On Sm protein F, a subunit of the Sm ring of spliceosomal particles, the binder covers a largely hydrophobic surface formed by a strand near the C-terminus, a helix near the N-terminus and the neighbouring strands and loops. The binder has 92 residues and meets this surface with its second and third helices. All structures and binding effects here are computed, and none has been measured.

Target sequence: MPDFPVNPKPFLQQQIGKKVLIRLKWGLEYKGFLVSTDSYMNFQLANTEEIQDGKSNGTLGEVFIRCNNVLYLRELNEEE

Starting binder: SYLLRQIERLTDEAARAVARIAARVAAGSPANDPAIDRLIEQIRQIAFEVDDYDDRVRRRYAGDPAKLRRLEELLARFREVMLPLYIALNRR

Predicted structure:
Amino acid sequence: MPDFPVNPKPFLQQQIGKKVLIRLKWGLEYKGFLVSTDSYMNFQLANTEEIQDGKSNGTLGEVFIRCNNVLYLRELNEEE
Amino acid sequence: SYLLRQIERLTDEAARAVARIAARVAAGSPANDPAIDRLIEQIRQIAFEVDDYDDRVRRRYAGDPAKLRRLEELLARFREVMLPLYIALNRR
């Protein structure tokens, strides 16, 4: 079976332990370390910063993000 | 069911939009490509519509496990269609 894009869930597993940005379809963004994901593609982040309109709303610690709110997830580079 | 079919239709539309983003990224489109931005906005609007139909199915078929199981299958497919978007955006 060709993997791309047929089996994209290993991509999510590879992100565990990495700093990611999750953008919600509502416009909010969360930057944090990906602790876990499940088969529904819900996400748990640690050391999470909430960003709204490009401005930090502060740090929230651990955050659980329900899959239906996620527009996309991407790995953050060194610039943050 | 009409409501369930709409989630399926919207999933197909999202898949096509994601494929167009992936193709533009593979072709080396610049980071600020407005066509990619418009496609992301289209996908965002589709995701809101899927949410609306999700709510309507749950209200209409409360207590109908077969319909709710089918709903979960369609929502899982929608989430799977969205994963190539994540991959494409990470490769930019």

Each trial makes substitutions in the baseline, the best design up to that point.

Trial 1 makes I43E and D51E in helix 2. I43 grazes target L71, and D51 forms a salt bridge with target K25. Predicted binding is far worse than the baseline's. The variant cannot be placed reliably on the target. A charge beside leucine may be costly, or the longer acid may misalign the salt bridge.

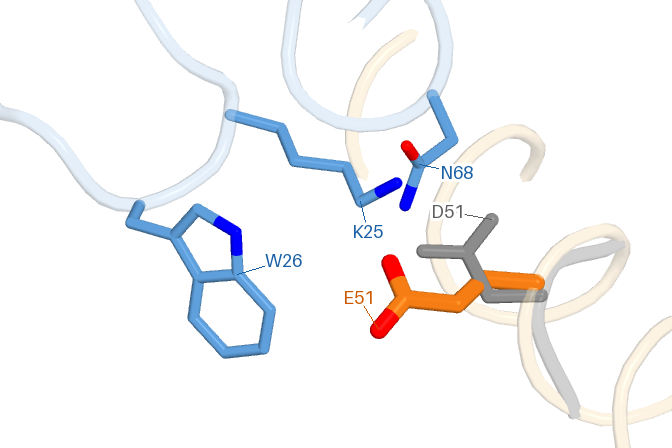
D51E laid onto the earlier design's pose near K25, W26 and N68, with the old side chain gray, the new one orange and target residues blue. These views use one predicted model apiece and draw its polar contacts as dashes; the text goes by what most predictions agree on, which may be fewer bonds.

Trial 2 makes Y86F in helix 3, where the tyrosine lies against target F11, L12, V70 and Y72. The computed outcome is a large gain, and Y86F enters the baseline. The phenylalanine keeps F11, L12 and Y72, leaves V70 and reaches M41 and L73. The ring may settle better into this hydrophobic pocket in the present design, though the contacts do not account for the size of the gain.

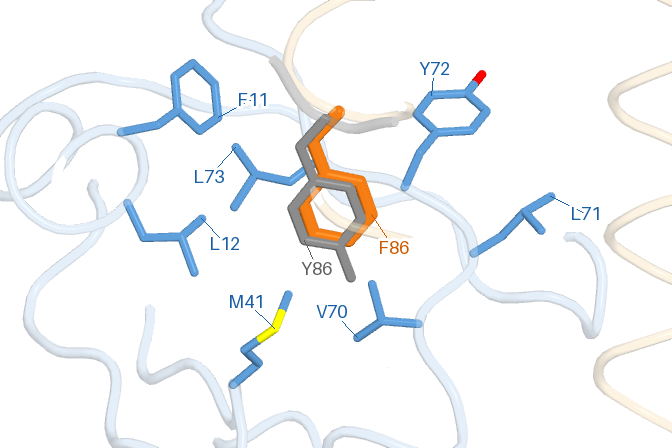
Y86F among target F11, L12, M41, V70, Y72 and L73.

Trial 3 combines R79E and I87K in helix 3. R79 hydrogen-bonds to the backbone of target Y40 and rests against Y40 and C67, while I87 touches target F11. The complex is expected to be much less stable. No dependable binding arrangement emerges. Reversing the charge at 79 and putting a charge beside F11 are both plausible causes.

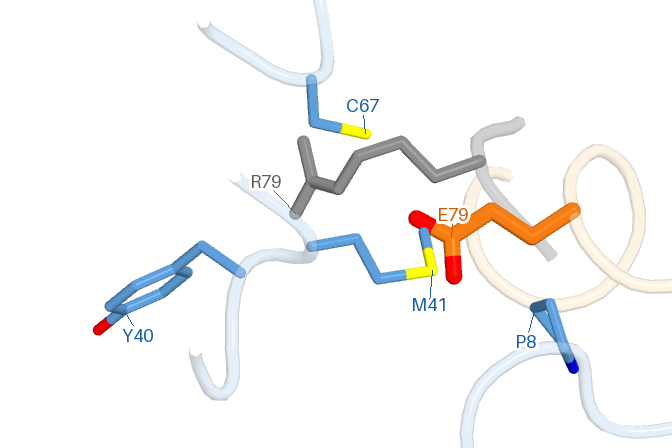
R79E near target P8, Y40, M41 and C67.

Trial 4 makes F86M, replacing the ring that contacts target F11, L12, M41, Y72 and L73. This sharply lowers predicted affinity. Methionine retains only Y72 and L73, and binder L85 loses target Y72, although binder N90 gains a hydrogen bond to the target's L73 backbone. A flexible chain probably fills the pocket less well than a broad, flat ring.

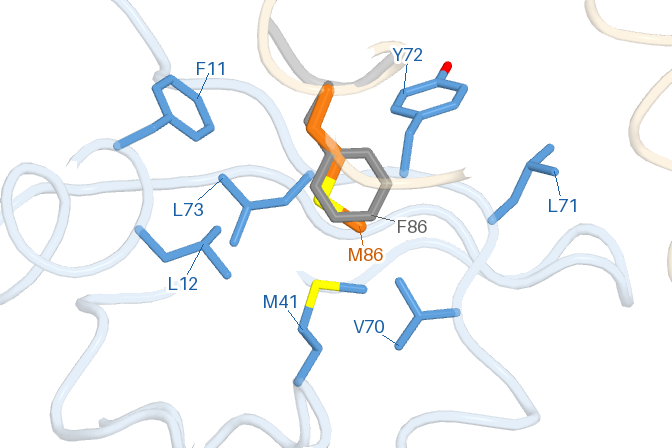
F86M with target F11, L12, M41, Y72 and L73.

Trial 5 makes L89I, at a helix 3 position resting on target Y72. Modelled binding is on par with the baseline, which stays unchanged. Isoleucine keeps Y72 and adds target R74, and binder N90 again bonds to the L73 backbone. Either hydrophobic shape seems adequate here.

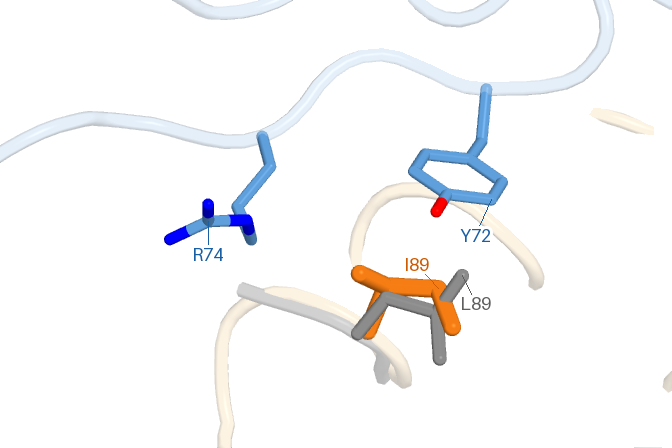
L89I beside target Y72 and R74.

Trial 6 pairs F48M with F86I. F48, in helix 2, lies against target K25 and W26, and F86 occupies the pocket. The predicted outcome is a large loss. M48 keeps both partners, but I86 reaches only F11 and Y72. Binder M82 and L83 lose target L71 and K9, respectively, while A47 and N90 gain contacts. An underfilled pocket is the likely cause, though F48M may contribute.

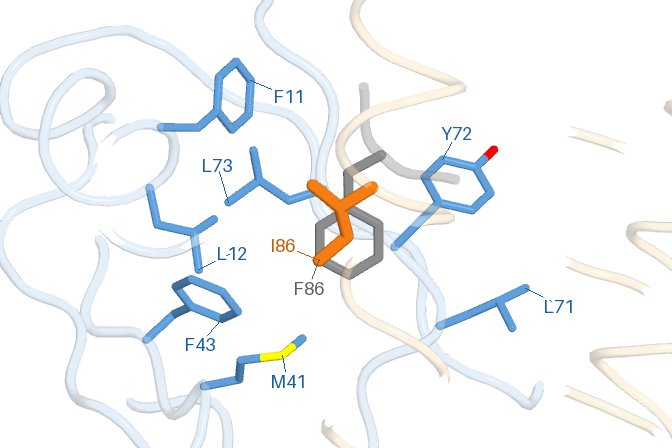
F86I with target F11, L12, M41, Y72 and L73.

Trial 7 combines I43V, at the light contact with target L71, and F86E, in the pocket beside target F11 and Y72. The modelled complex is far less stable. Its geometry is uncertain. Burying a carboxylate among hydrophobic residues is probably more damaging than trimming I43, but the two are not separated.

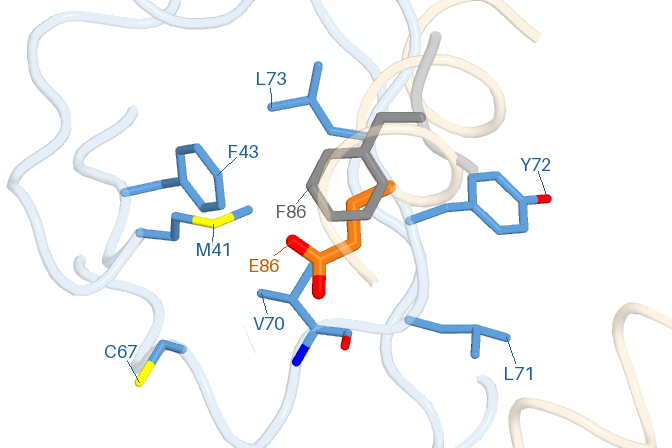
F86E laid onto the earlier design's pose near target M41, F43, V70, Y72 and L73.

Trial 8 changes the same two contact positions with I43M and F86V. Predicted affinity falls far below the baseline. Again the binder finds no reliable placement. Valine is hydrophobic but likely too short to span the pocket, and the effect of I43M alone is unknown.

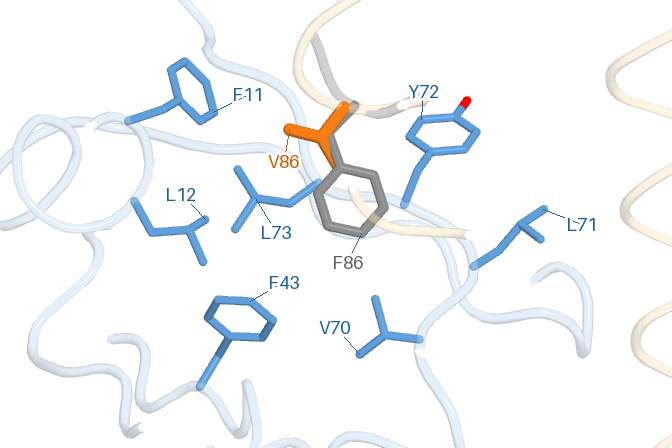
F86V near target F11, L12, V70, Y72 and L73.

Trial 9 makes D51K and N90Y. D51 pairs with target K25, while N90, at the end of helix 3, touches target F11, R74 and E75 and hydrogen-bonds to the E75 backbone. Computed binding is much worse than the baseline's. No trustworthy complex results. K51 may repel K25, and a bulky tyrosine may be unable to reproduce the amide's hydrogen bond.

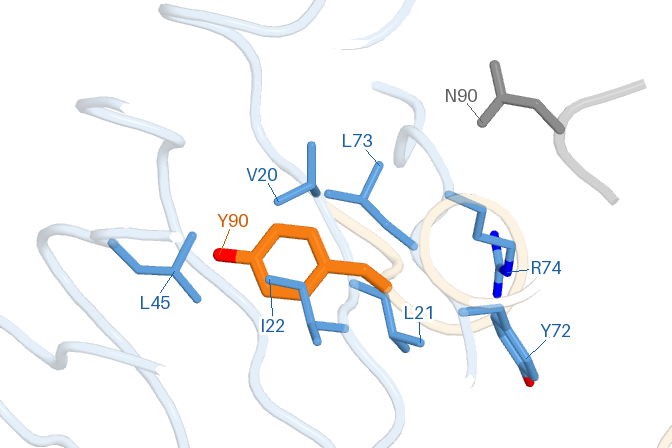
N90Y laid onto the earlier design's pose near target I22, Y72, L73 and R74.

Trial 10 pairs R79K with L83E. R79 contacts target Y40 and C67, and L83, a turn further along helix 3, contacts target K9, L12 and M41. The prediction is a heavy loss. The binder's position is unresolved. Lysine preserves the charge at 79, so suspicion falls more on the acid placed against L12 and M41.

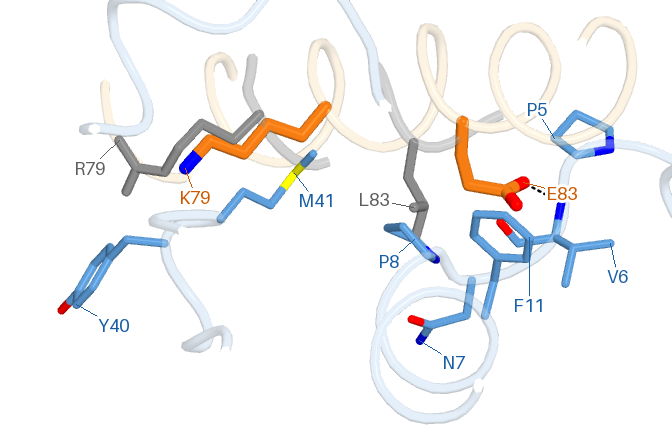
L83E and R79K near target P8, F11, Y40 and M41.

Trial 11 makes A47I in helix 2 and M82K in helix 3. A47 only brushes target K25, and M82 leans on target L71. The complex is predicted to be more stable, and both substitutions are carried forward. I47 contacts K25 and L71, K82 hydrogen-bonds to the target's V70 backbone, and binder I40 gains contact with L71. Isoleucine plausibly fills spare room while lysine supplies a polar link, but neither can be credited alone.

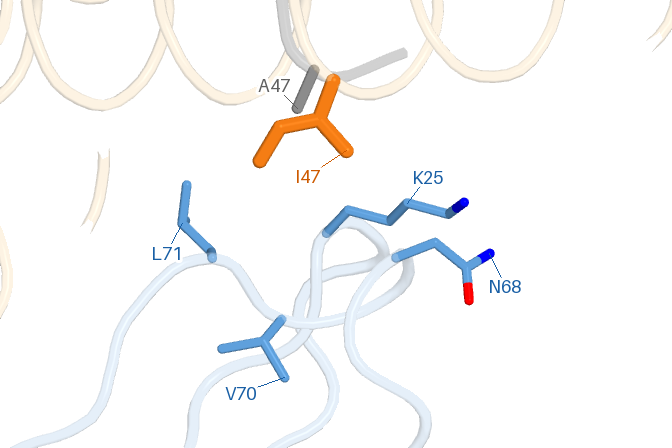
A47I beside target K25, N68, V70 and L71.

Trial 12 makes F86Y, at a ring that now contacts target F11, M41, Y72 and L73. Predicted affinity stays about level, and F86 is retained. Tyrosine loses F11 but keeps the rest. The hydroxyl appears tolerable in this background, so the earlier advantage of phenylalanine seems to depend on the surrounding design.

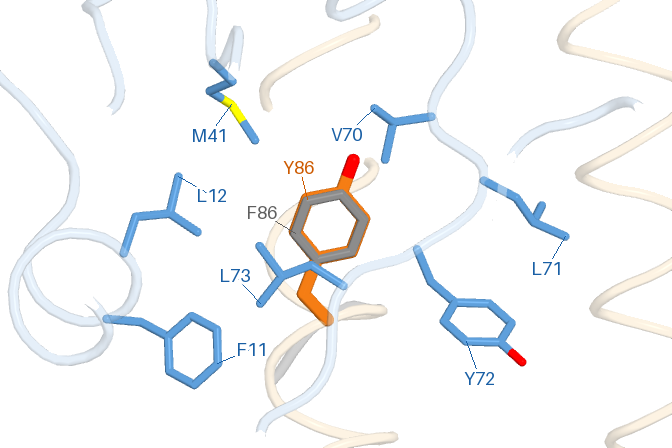
F86Y among target F11, M41, Y72 and L73.

Trial 13 combines F86W, in the same pocket, with I87V, next to target F11. Computed binding is comparable to the baseline's, and neither is kept. Tryptophan adds target L12, F43 and V70 and a hydrogen bond to the L71 backbone. V87 keeps F11 and binder E80 reaches target K9, but K82 loses its bond to V70. The pocket apparently accepts a larger ring, although the extra contacts bring no net gain in this pair.

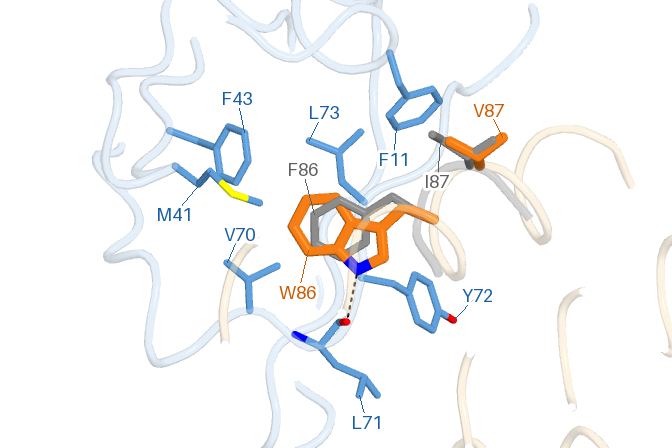
F86W and I87V with target F11, M41, F43, V70, L71 and Y72.

Trial 14 pairs R20E, at a helix 1 position with no lasting target contact, with F86Y in the pocket. The modelled outcome is a wash, leaving the baseline as it is. E20 also stays clear of the target, and Y86 touches F11, M41 and Y72. The charge reversal is probably too remote to matter.

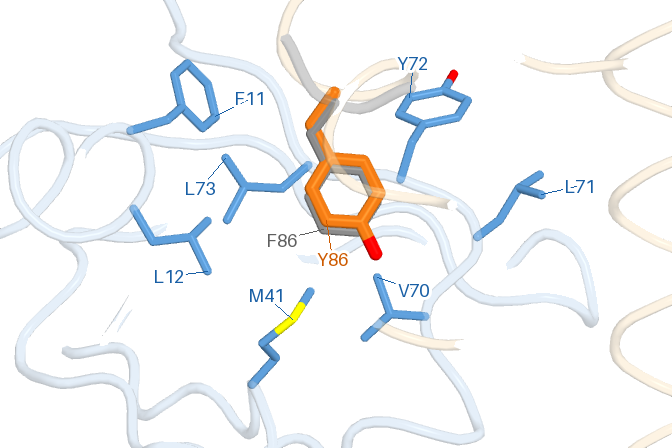
F86Y with target F11, M41, Y72 and L73.

Trial 15 makes L85K and L89E, replacing two helix 3 leucines that lie against target Y72. The complex is expected to be far less stable. The variant has no well-defined position on the target. Charged side chains likely make poor substitutes for the hydrophobic cover over that ring.

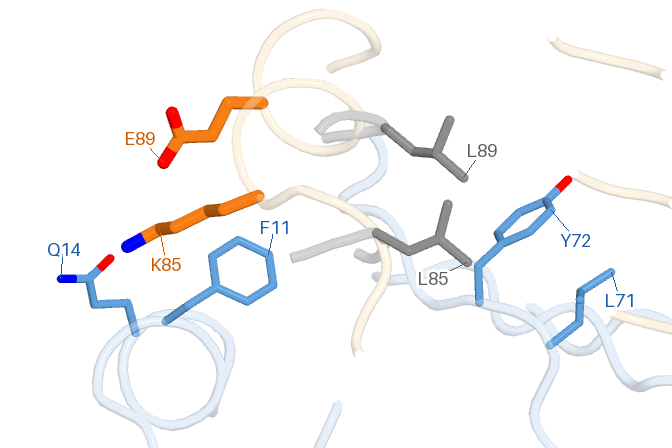
L85K and L89E laid onto the earlier design's pose near target F11, Q14, L71 and Y72.

Trial 16 makes R79I and L83R. R79 bonds to the target's Y40 backbone and touches C67, and L83 sits against target K9, L12 and M41. The pair greatly lowers computed affinity. I79 touches Y40 and M41 without the hydrogen bond, while R83 gives up K9 and L12, keeps M41, reaches P8 and bonds to the S39 backbone. Binder K82 and F86 also gain contacts. These apparently fail to offset what is lost, plausibly the leucine's hydrophobic fit.

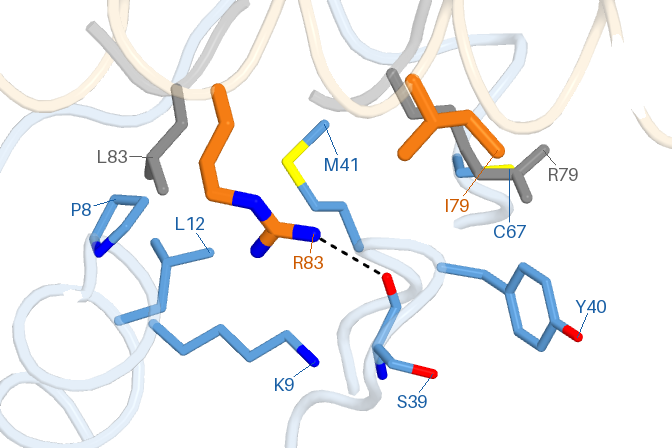
L83R and R79I among target P8, K9, L12, S39, Y40 and M41.

Trial 17 makes S29D in a binder loop that has no persistent contact with the target. Predicted binding matches the baseline, and S29 stays. The aspartate makes no steady contact either, which probably explains the lack of effect.

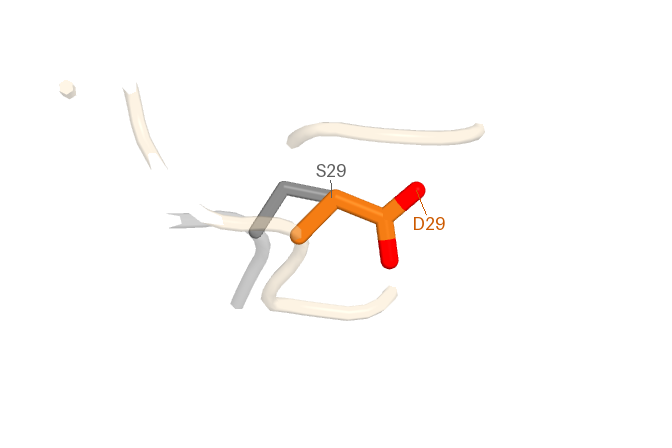
S29D, with no target residue close enough to be drawn.

Trial 18 combines P84A and F86Y. P84 lies within helix 3 without a steady target contact, and F86 touches target F11, M41, Y72 and L73. The computed outcome is a gain, and both are adopted. A84 still has no steady partner, and Y86 trades F11 for V70. Binder I40 reaches target Y72 and K82 adds a hydrogen bond to the target's C67 backbone, while R79 loses its bond to Y40. Since F86Y alone is neutral on this baseline, the gain likely depends on P84A. Alanine restores the backbone NH that proline lacks and may let the helix sit more regularly.

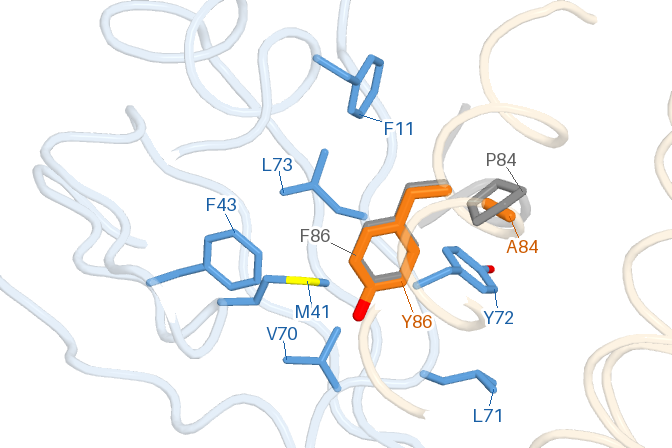
F86Y and P84A with target F11, M41, V70, Y72 and L73.

This design is the best overall and is predicted to bind far better than the start, with a confidently modelled interface. It carries A47I, M82K and P84A, and position 86 is back to tyrosine.

Final binder: SYLLRQIERLTDEAARAVARIAARVAAGSPANDPAIDRLIEQIRQIIFEVDDYDDRVRRRYAGDPAKLRRLEELLARFREVKLALYIALNRR

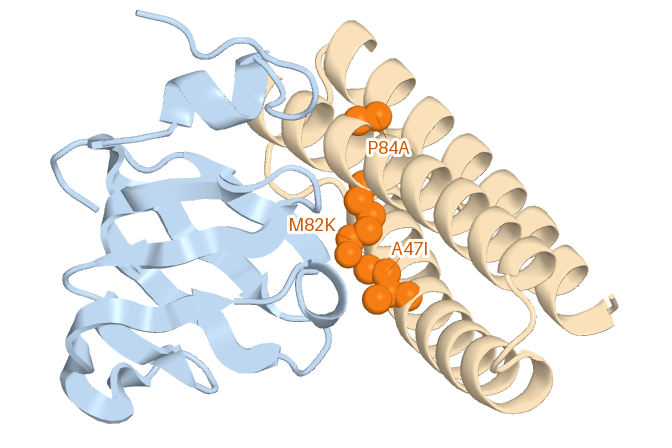
The whole final complex, with the target pale blue, the binder pale orange and the side chains that differ from the start as orange spheres.

The predictions favor an aromatic ring at binder position 86, facing target M41, Y72 and L73. Phenylalanine, tyrosine and tryptophan all serve, with the preference depending on context, whereas every non-aromatic replacement fares badly in the models. They also favor hydrophobic neighbours: leucine at 83 against target L12 and M41, isoleucine or valine at 87 against F11, and leucine at 85 with leucine or isoleucine at 89 near Y72. Alanine is preferred to proline at 84.

On helix 2, the best model covers target K25, W26 and L71 with I40, R44, I47 and F48, and pairs D51 with K25. On helix 3, it rests R79 against target Y40 and uses K82 and N90 to hydrogen-bond to the target backbone. The predictions argue against charges at 43, 83, 85, 86, 87 and 89, and against replacing D51, R79 or N90, although this evidence comes from paired substitutions. Charge changes away from the interface, at 20 and 29, make little predicted difference.